Editing a nanobody against a DUF2470 domain-containing protein

The surface this nanobody covers on its target, a DUF2470 domain-containing protein, takes in a helical stretch near the N-terminus, neighbouring strands and adjoining loops. It mixes hydrophobic side chains with polar and acidic ones.

Target sequence: MPHIFDEAALSGVLGHMNNDHADDNLLIARAFSPLADVISSEMTSFDGAAGQWHVITADGTEDVIRVPWPGGDITERREVRREIVALYDAACARLGVTARPHD

Starting nanobody: EVQLVESGGGVVQPGGSLRLSCAASGFTFDYVMMYWYRQAAGIERELIAAITFSGTIVYVDSVKGRFTISRDNSENTMYLQMNSLRAEDTGLYYCARLDFVIGRDGYTSLKKSWGQGTLVTVSS

Backbone model:
Amino acid sequence: MPHIFDEAALSGVLGHMNNDHADDNLLIARAFSPLADVISSEMTSFDGAAGQWHVITADGTEDVIRVPWPGGDITERREVRREIVALYDAACARLGVTARPHD
Amino acid sequence: EVQLVESGGGVVQPGGSLRLSCAASGFTFDYVMMYWYRQAAGIERELIAAITFSGTIVYVDSVKGRFTISRDNSENTMYLQMNSLRAEDTGLYYCARLDFVIGRDGYTSLKKSWGQGTLVTVSS
């Protein structure tokens, strides 16, 4: 059973990703979605095992994708940020896009 | 209570224009995903346009270049300007807010809050 985060953690992470890192969401979705031509991605949830994104394709198909954390299962909010950075880096590598530096 | 009310539908000839409105109450548009869908007879609702959390505007290919989504946060109203209308655009048009519901098992499901729709008929 993956760790279940409380509503404050969900709200904080989802708000940050969707308001400040929309391009990262899109890269992650394009890298890991089975669907072609993803034009929109919004992070909708996460738990100890994976993040979830709602995706929209150019022809209007919608889906929710679940992408496992690269480092495996987690239980703490600070680990979520680490894993999202790892997913972004992995997405950039898969797509052949130069990743931005992380401070 | 969340309420969405669509208006502005009507009958128009091919090549014509309509402007749809979606008046919202019970929430404000700031940091909310808002969507336009349409439903032709015998077909499931299809997404046509969205304003995402980040404020990015998304159009599906079938309406891109012809439809324009916008919003007026002071009036709590979203708009869909529809130009160069075609017979294929006929249907009920809905605005929606995307809600995420965390179930008892911790898994997220998607639920959309809908208005009642406004009918657009494009006929010669």
């Amino acid at each position: 059973m993956p760790h279940i985060f409380d509503e404050a953690a969900l709200s904080g992470v989802l708000g940050h990703m969707n308001n400040d890192h929309a391009d990262d969401n899109l890269l992650i979705a394009r890298a890991f979605s089975p669907l072609a031509d993803v034009i929109s991605s919004e992070m909708t949830s996460f738990d100890g095992a994976a993040g979830q994104w709602h995706v929209i394709t150019a022809d209007g198909t919608e889906d929710v994708i679940r992408v496992p954390w690269p480092g495996g299962d987690i239980t703490e909010r600070r680990e979520v940020r680490r894993e999202i950075v790892a997913l972004y880096d992995a997405a950039c590598a898969r797509l052949g896009v130069t990743a931005r530096p992380h401070d | 209570e969340v309420q969405l009310v669509e208006s502005g539908g009507g009958v128009v000839q091919p090549g014509g224009s309509l402007r749809l409105s979606c008046a919202a109450s019970g929430f404000t548009f700031d940091y909310v995903m808002m969507y336009w869908y349409r439903q032709a007879a015998g077909i499931e609702r299809e997404l046509i346009a969205a304003i995402t959390f980040s404020g990015t505007i998304v159009y599906v290919d079938s309406v891109k270049g012809r439809f324009t989504i916008s919003r007026d946060n002071s009036e709590n109203t979203m708009y869909l300007q529809m130009n160069s209308l075609r017979a294929e655009d006929t249907g009920l048009y809905y605005c929606a807010r995307l809600d995420f519901v965390i179930g008892r098992d911790g898994y997220t499901s998607l639920k959309k809050s809908w208005g009642q729709g406004t009918l657009v008929t494009v006929s010669s």

All structures and binding effects here come from computed predictions of the complex, not from measurements. Residues are numbered sequentially along each chain, without an antibody numbering scheme. Each trial edits the parent sequence, meaning the best binder so far.

1. Does F53S lose or gain predicted affinity? Result: It loses affinity, and the edit is dropped. Serine removes an aromatic ring from the binder's CDR2 loop, but neither version docks reliably, so contacts cannot explain the loss.

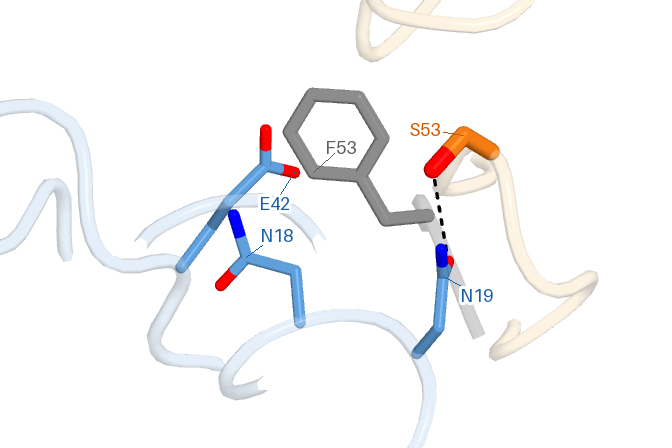
F53S near target Asn18, Asn19 and Glu42, with the old side chain gray, the new one orange and target residues blue. Here and below, any dashes link polar atoms that lie close in one sampled model; the discussion ignores those that don't recur across predictions.

2. Does V58W make the nanobody bind better in the model? Result: No, predicted binding is worse. This CDR2 edit swaps a small branched side chain for a bulky aromatic one, again without a trustworthy pose to interpret. The binder keeps Val58.

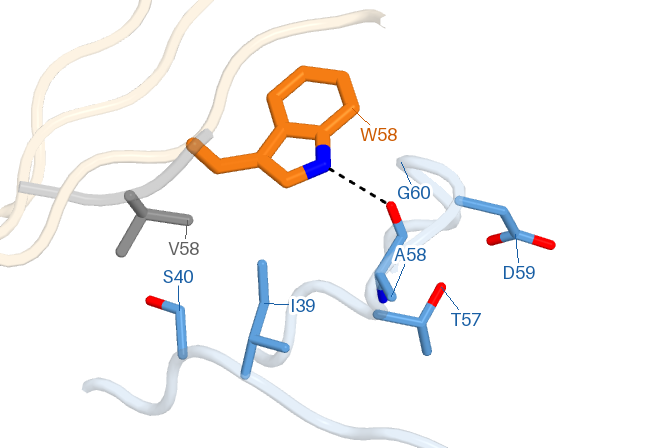
V58W near target Ile39, Ser40 and Thr57 through Gly60.

3. Is V58N expected to strengthen, weaken or preserve binding? Result: It weakens binding, by this estimate. A polar amide also fails to improve on valine, and the docking remains too uncertain to say why. The parent sequence stands.

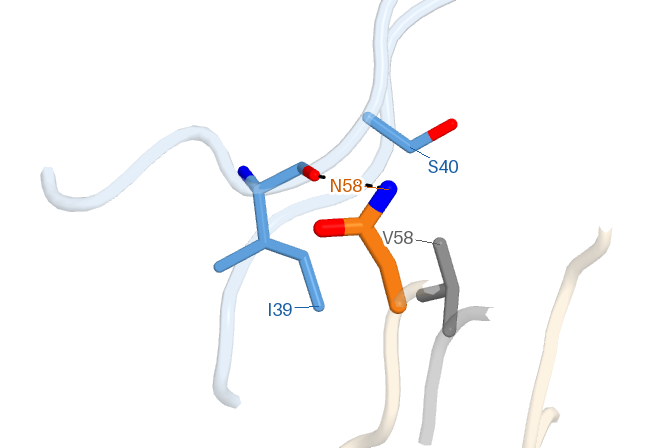
V58N beside target Ile39 and Ser40.

4. Do T52N and F53L push predicted affinity up or down? Result: Up, and both are carried forward. A credible pose appears, with CDR2 Asn52 hydrogen bonding to target Ser40 and resting against Glu42. Binder Leu53 lies against target Asn18, while its backbone hydrogen bonds to Glu42. The edits arrive together, so neither earns sole credit.

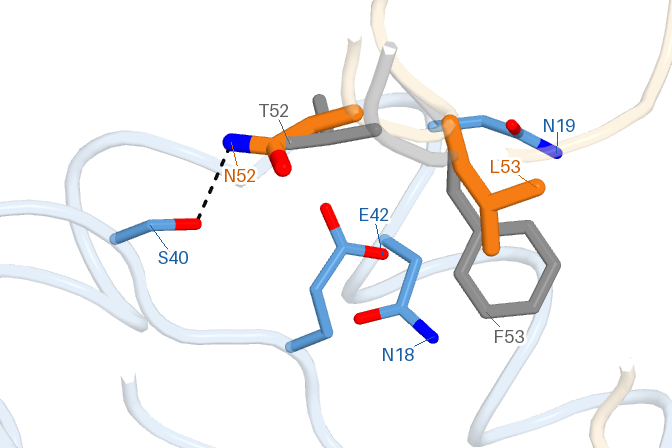
T52N and F53L with target Asn18, Asn19, Ser40 and Glu42.

5. Do V58I and T108E favour or disfavour modelled binding? Result: They disfavour it and are discarded. Binder Ile58 keeps valine's contacts with target Ile39 and Ser40. In CDR3, Thr108 touches target Thr44 and Ser45 and hydrogen bonds to the Thr44 backbone, whereas Glu108 finds no steady partner. That loss may be responsible, though the pose also shifts.

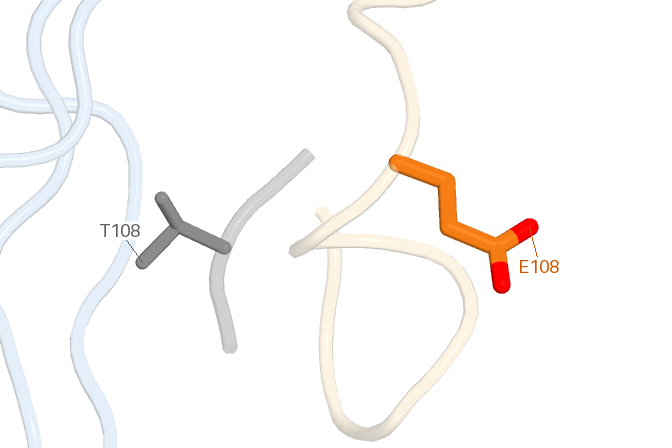
T108E, with the old binder laid onto the new pose and no target residue close enough to draw.

6. Do T108L and K112N reduce predicted affinity? Result: Yes, sharply, and neither is kept. The variant no longer docks convincingly. Leucine lacks binder Thr108's hydroxyl, and asparagine cannot reproduce the salt bridge from CDR3 Lys112 to target Glu62. Either change could matter.

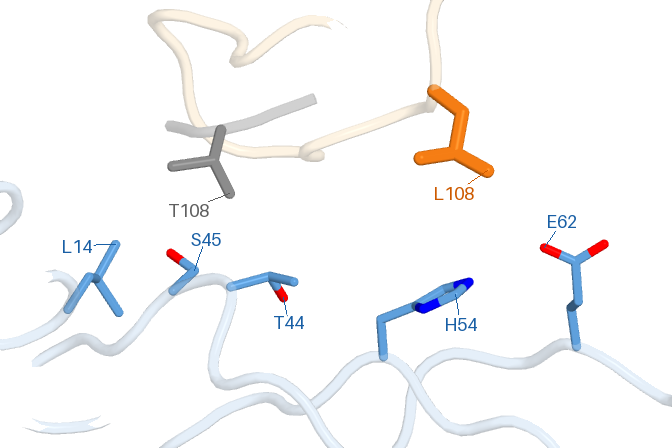
T108L laid onto the earlier pose, near target Leu14, Thr44, Ser45, His54 and Glu62.

7. Does the Y35I variant lose or gain predicted affinity? Result: It gains, becoming the parent sequence. CDR1 Tyr35 sits against target Ile56, while the smaller Ile35 only grazes target Glu62. The benefit may be indirect: binder Leu98 and Leu110 gain contacts with target His54 and Thr44, respectively, although binder Thr108 loses its hydrogen bond to the Thr44 backbone.

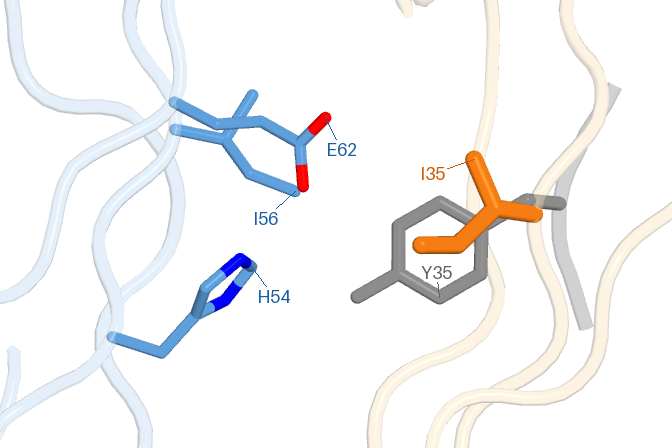
Y35I with target His54, Ile56 and Glu62.

8. Does N52R improve modelled binding? Result: No, it stays about the same, and binder Asn52 remains. Arginine keeps the contacts with target Ser40 and Glu42, adding a salt bridge to Glu42 and hydrogen bonds to His54. However, the pose shifts and binder Tyr37 and Leu53 lose packing, which may cancel the benefit.

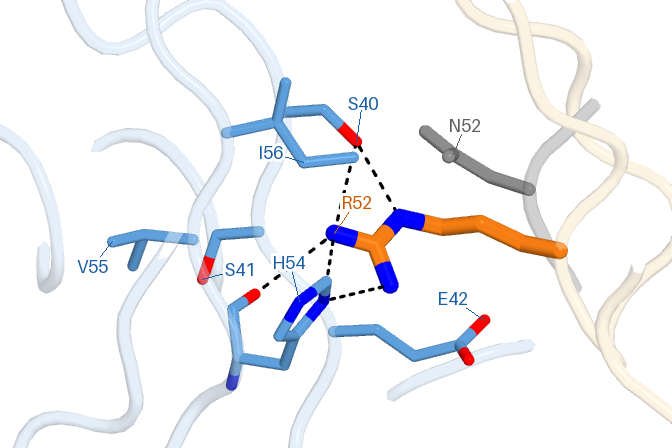
N52R among target Ser40, Glu42, His54 and Ile56.

9. Is L53H predicted to strengthen, weaken or preserve binding? Result: It weakens binding greatly, by this estimate, and is dropped. Binder Leu53 nestles against target Asn18 and Glu42, but histidine yields no dependable pose. Its more polar, rigid ring may suit this spot poorly.

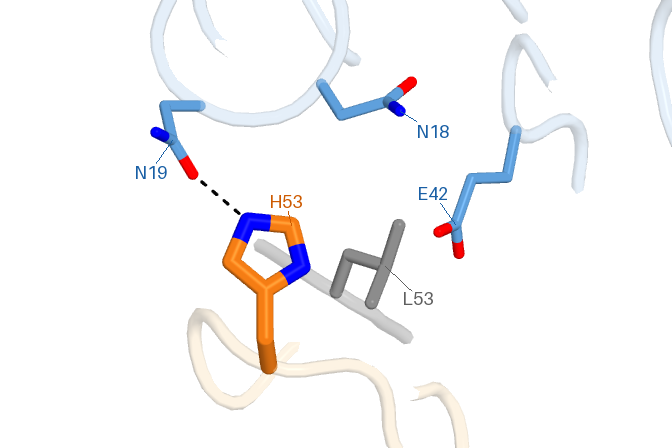
L53H near target Asn18, Asn19 and Glu42.

10. Do I35N and A50M move computed affinity up or down? Result: Far down, so the parent sequence stands. Binder Ile35 and CDR2 Ala50 only brush target Glu62 and Ile56, respectively, yet the variant cannot be placed reliably. Added polarity at 35 or bulk at 50 might disturb the nanobody's own packing.

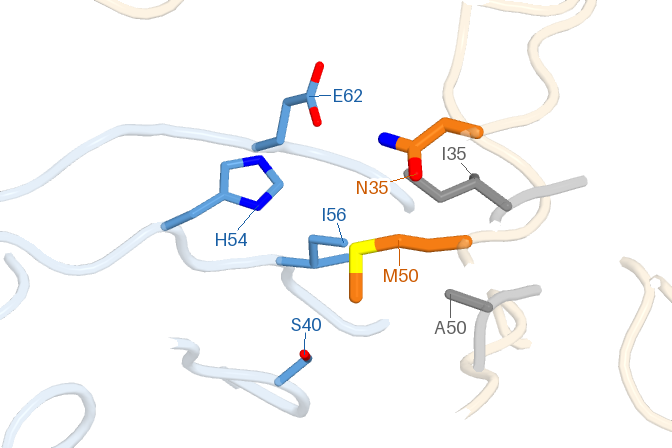
I35N and A50M with target Ser40, His54, Ile56 and Glu62.

11. Do L98I and G106A favour or disfavour predicted binding? Result: They disfavour it, and both CDR3 edits are dropped. Binder Leu98 rests on target His54, whereas the differently branched isoleucine only skims His54 and Glu62. Binder position 106 trades faint contacts with target Ile4 and Leu10 for faint contact with Gln52. Binder Thr108 also loses target Ser45, suggesting a less well seated loop.

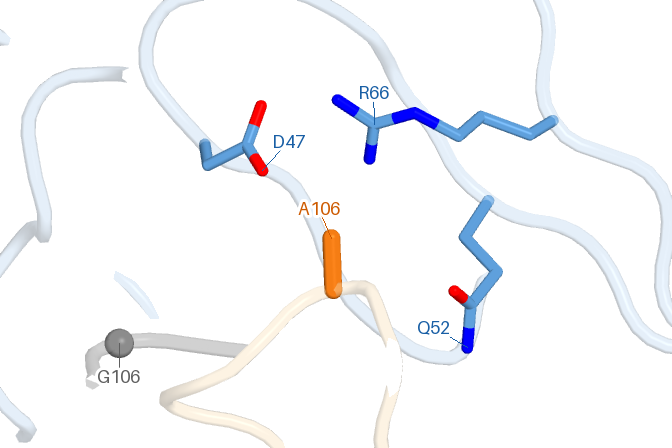
G106A near target Asp47, Gln52 and Arg66, with the old binder laid onto the new pose.

12. Does L53S reduce expected affinity? Result: Yes, by a large margin, so the binder keeps Leu53. Serine hydrogen bonds to target Asn19 but gives up leucine's contacts with Asn18 and Glu42. Binder Asn52, Val58 and Val60 lose packing too, and the new bond apparently cannot compensate.

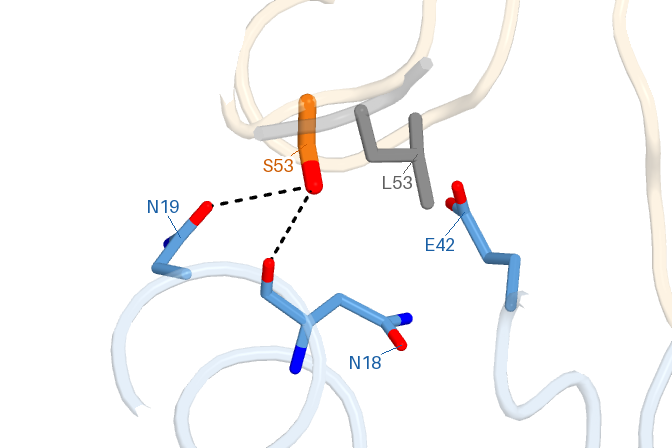
L53S beside target Asn18, Asn19 and Glu42.

13. Does S54N lose or gain modelled affinity? Result: Neither, and it is not adopted. CDR2 Ser54 lightly touches target Asn18, Asn19, Ala22 and Glu42, while the longer asparagine hydrogen bonds to the Asn18 backbone. Binder Val32, Met33 and Phe100 gain contacts as Leu53 loses them, seemingly an even trade.

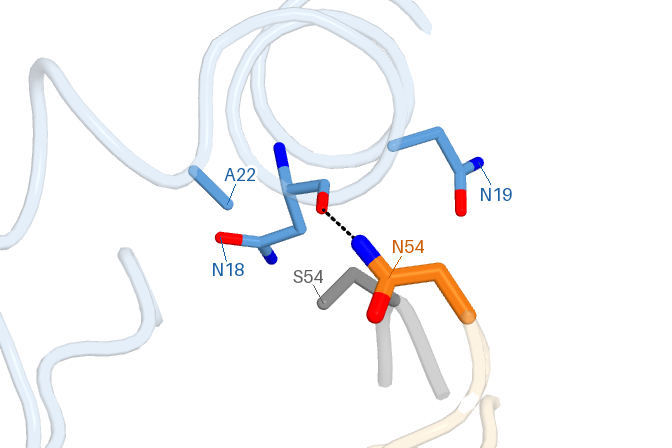
S54N with target Asn18, Asn19 and Ala22.

14. Does F100I make the modelled binding better? Result: Yes, predicted binding improves, and the edit joins the parent sequence. CDR3 Phe100 lies against target Thr44; isoleucine keeps that contact and adds Leu14, a natural partner for an aliphatic side chain. Binder Val32, Met33 and Thr108 also gain packing. Together, these gains may outweigh Leu53's lost contacts with target Asn18 and Glu42.

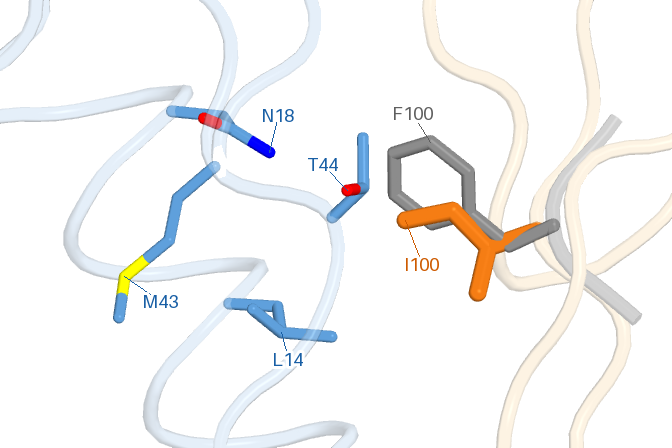
F100I among target Leu14, Asn18, Met43 and Thr44.

15. Are N52T and I100W expected to strengthen, weaken or preserve binding? Result: They weaken it greatly, by this estimate, and are discarded. Binder Thr52 still touches target Glu42 but lacks the hydrogen bond Asn52 now makes to it. Binder Trp100 loses target Leu14 and only grazes Asn18 and Thr44. The ring may be too bulky, though the paired edits prevent a separate verdict.

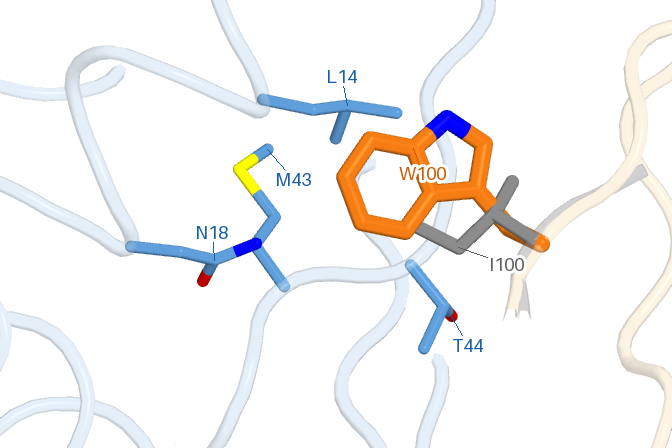
I100W among target Leu14, Asn18, Met43 and Thr44.

16. In this parent sequence, does L53S push predicted affinity up or down? Result: Far down, and it is dropped. Binder Leu53 now merely brushes target Asn19, to which serine hydrogen bonds. Yet binder Val32 and Asn52 lose their hold on target Glu42, suggesting that leucine helps position the surrounding loops.

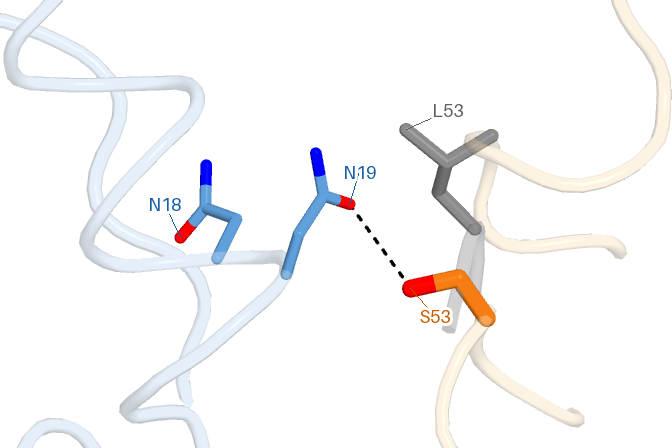
L53S beside target Asn18 and Asn19.

17. Do V58L and T108P favour or disfavour computed binding? Result: Neither, it seems, so the parent sequence stands. Binder Leu58 keeps target Ile39 and trades Ser40 for Ile56. Binder Pro108 keeps target Leu10 but loses threonine's packing and hydrogen bond with Ser45. New contacts from binder Phe29 to the target's helical stretch may offset this and the losses at target Ala58 and Asp59.

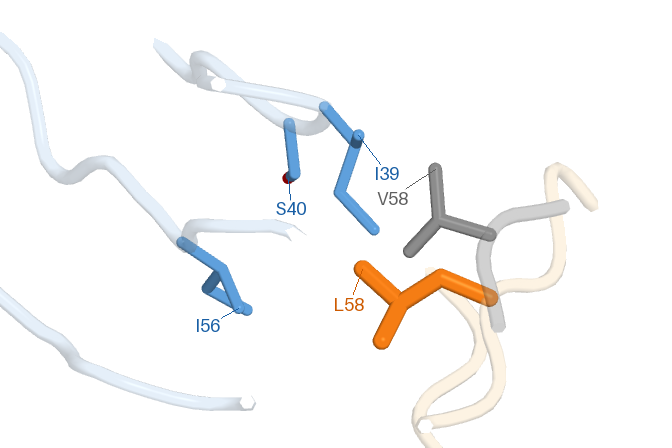
V58L with target Ile39, Ser40 and Ile56.

The best design overall comes from trial 14 and carries Y35I, T52N, F53L and F100I. It is predicted to bind far better than the starting nanobody, with a confidently modelled interface.

Final sequence: EVQLVESGGGVVQPGGSLRLSCAASGFTFDYVMMIWYRQAAGIERELIAAINLSGTIVYVDSVKGRFTISRDNSENTMYLQMNSLRAEDTGLYYCARLDIVIGRDGYTSLKKSWGQGTLVTVSS

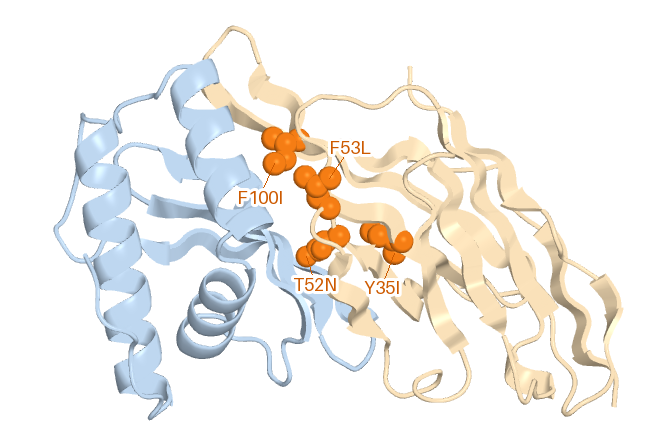
The whole final complex, with the target pale blue, the binder pale orange and side chains that differ from the start as orange spheres.

So what does this target want from a binder? The predictions favour aliphatic side chains spread across its helical and strand surfaces. In CDR3, Ile100 meets target Leu14 and Thr44, Ile102 meets target Glu7 and Leu10, and Leu98 and Leu110 cover target His54. Binder Met33 and Leu47 cover target Ile56, while binder Val58 sits on target Ile39 and Ser40. The binder's Ile35 and Leu53 are also favoured, despite little direct contact.

Polar partners complete the modelled interface. Binder Asn52 hydrogen bonds to target Glu42, and binder Thr108 to target Ser45. Target Glu62 takes a hydrogen bond from framework Tyr37 and a salt bridge from binder Lys112, while the backbones of binder Asp61 and target Ala58 pair up.

The predictions argue against serine or histidine at binder position 53 and, in the starting background, tryptophan or asparagine at 58. Tryptophan at 100, glutamate or leucine at 108, asparagine at 35 and removal of Lys112 also merit caution, though each is tested only alongside another edit. An extra hydrogen bond or salt bridge brings no predicted gain here when the surrounding packing is lost in exchange.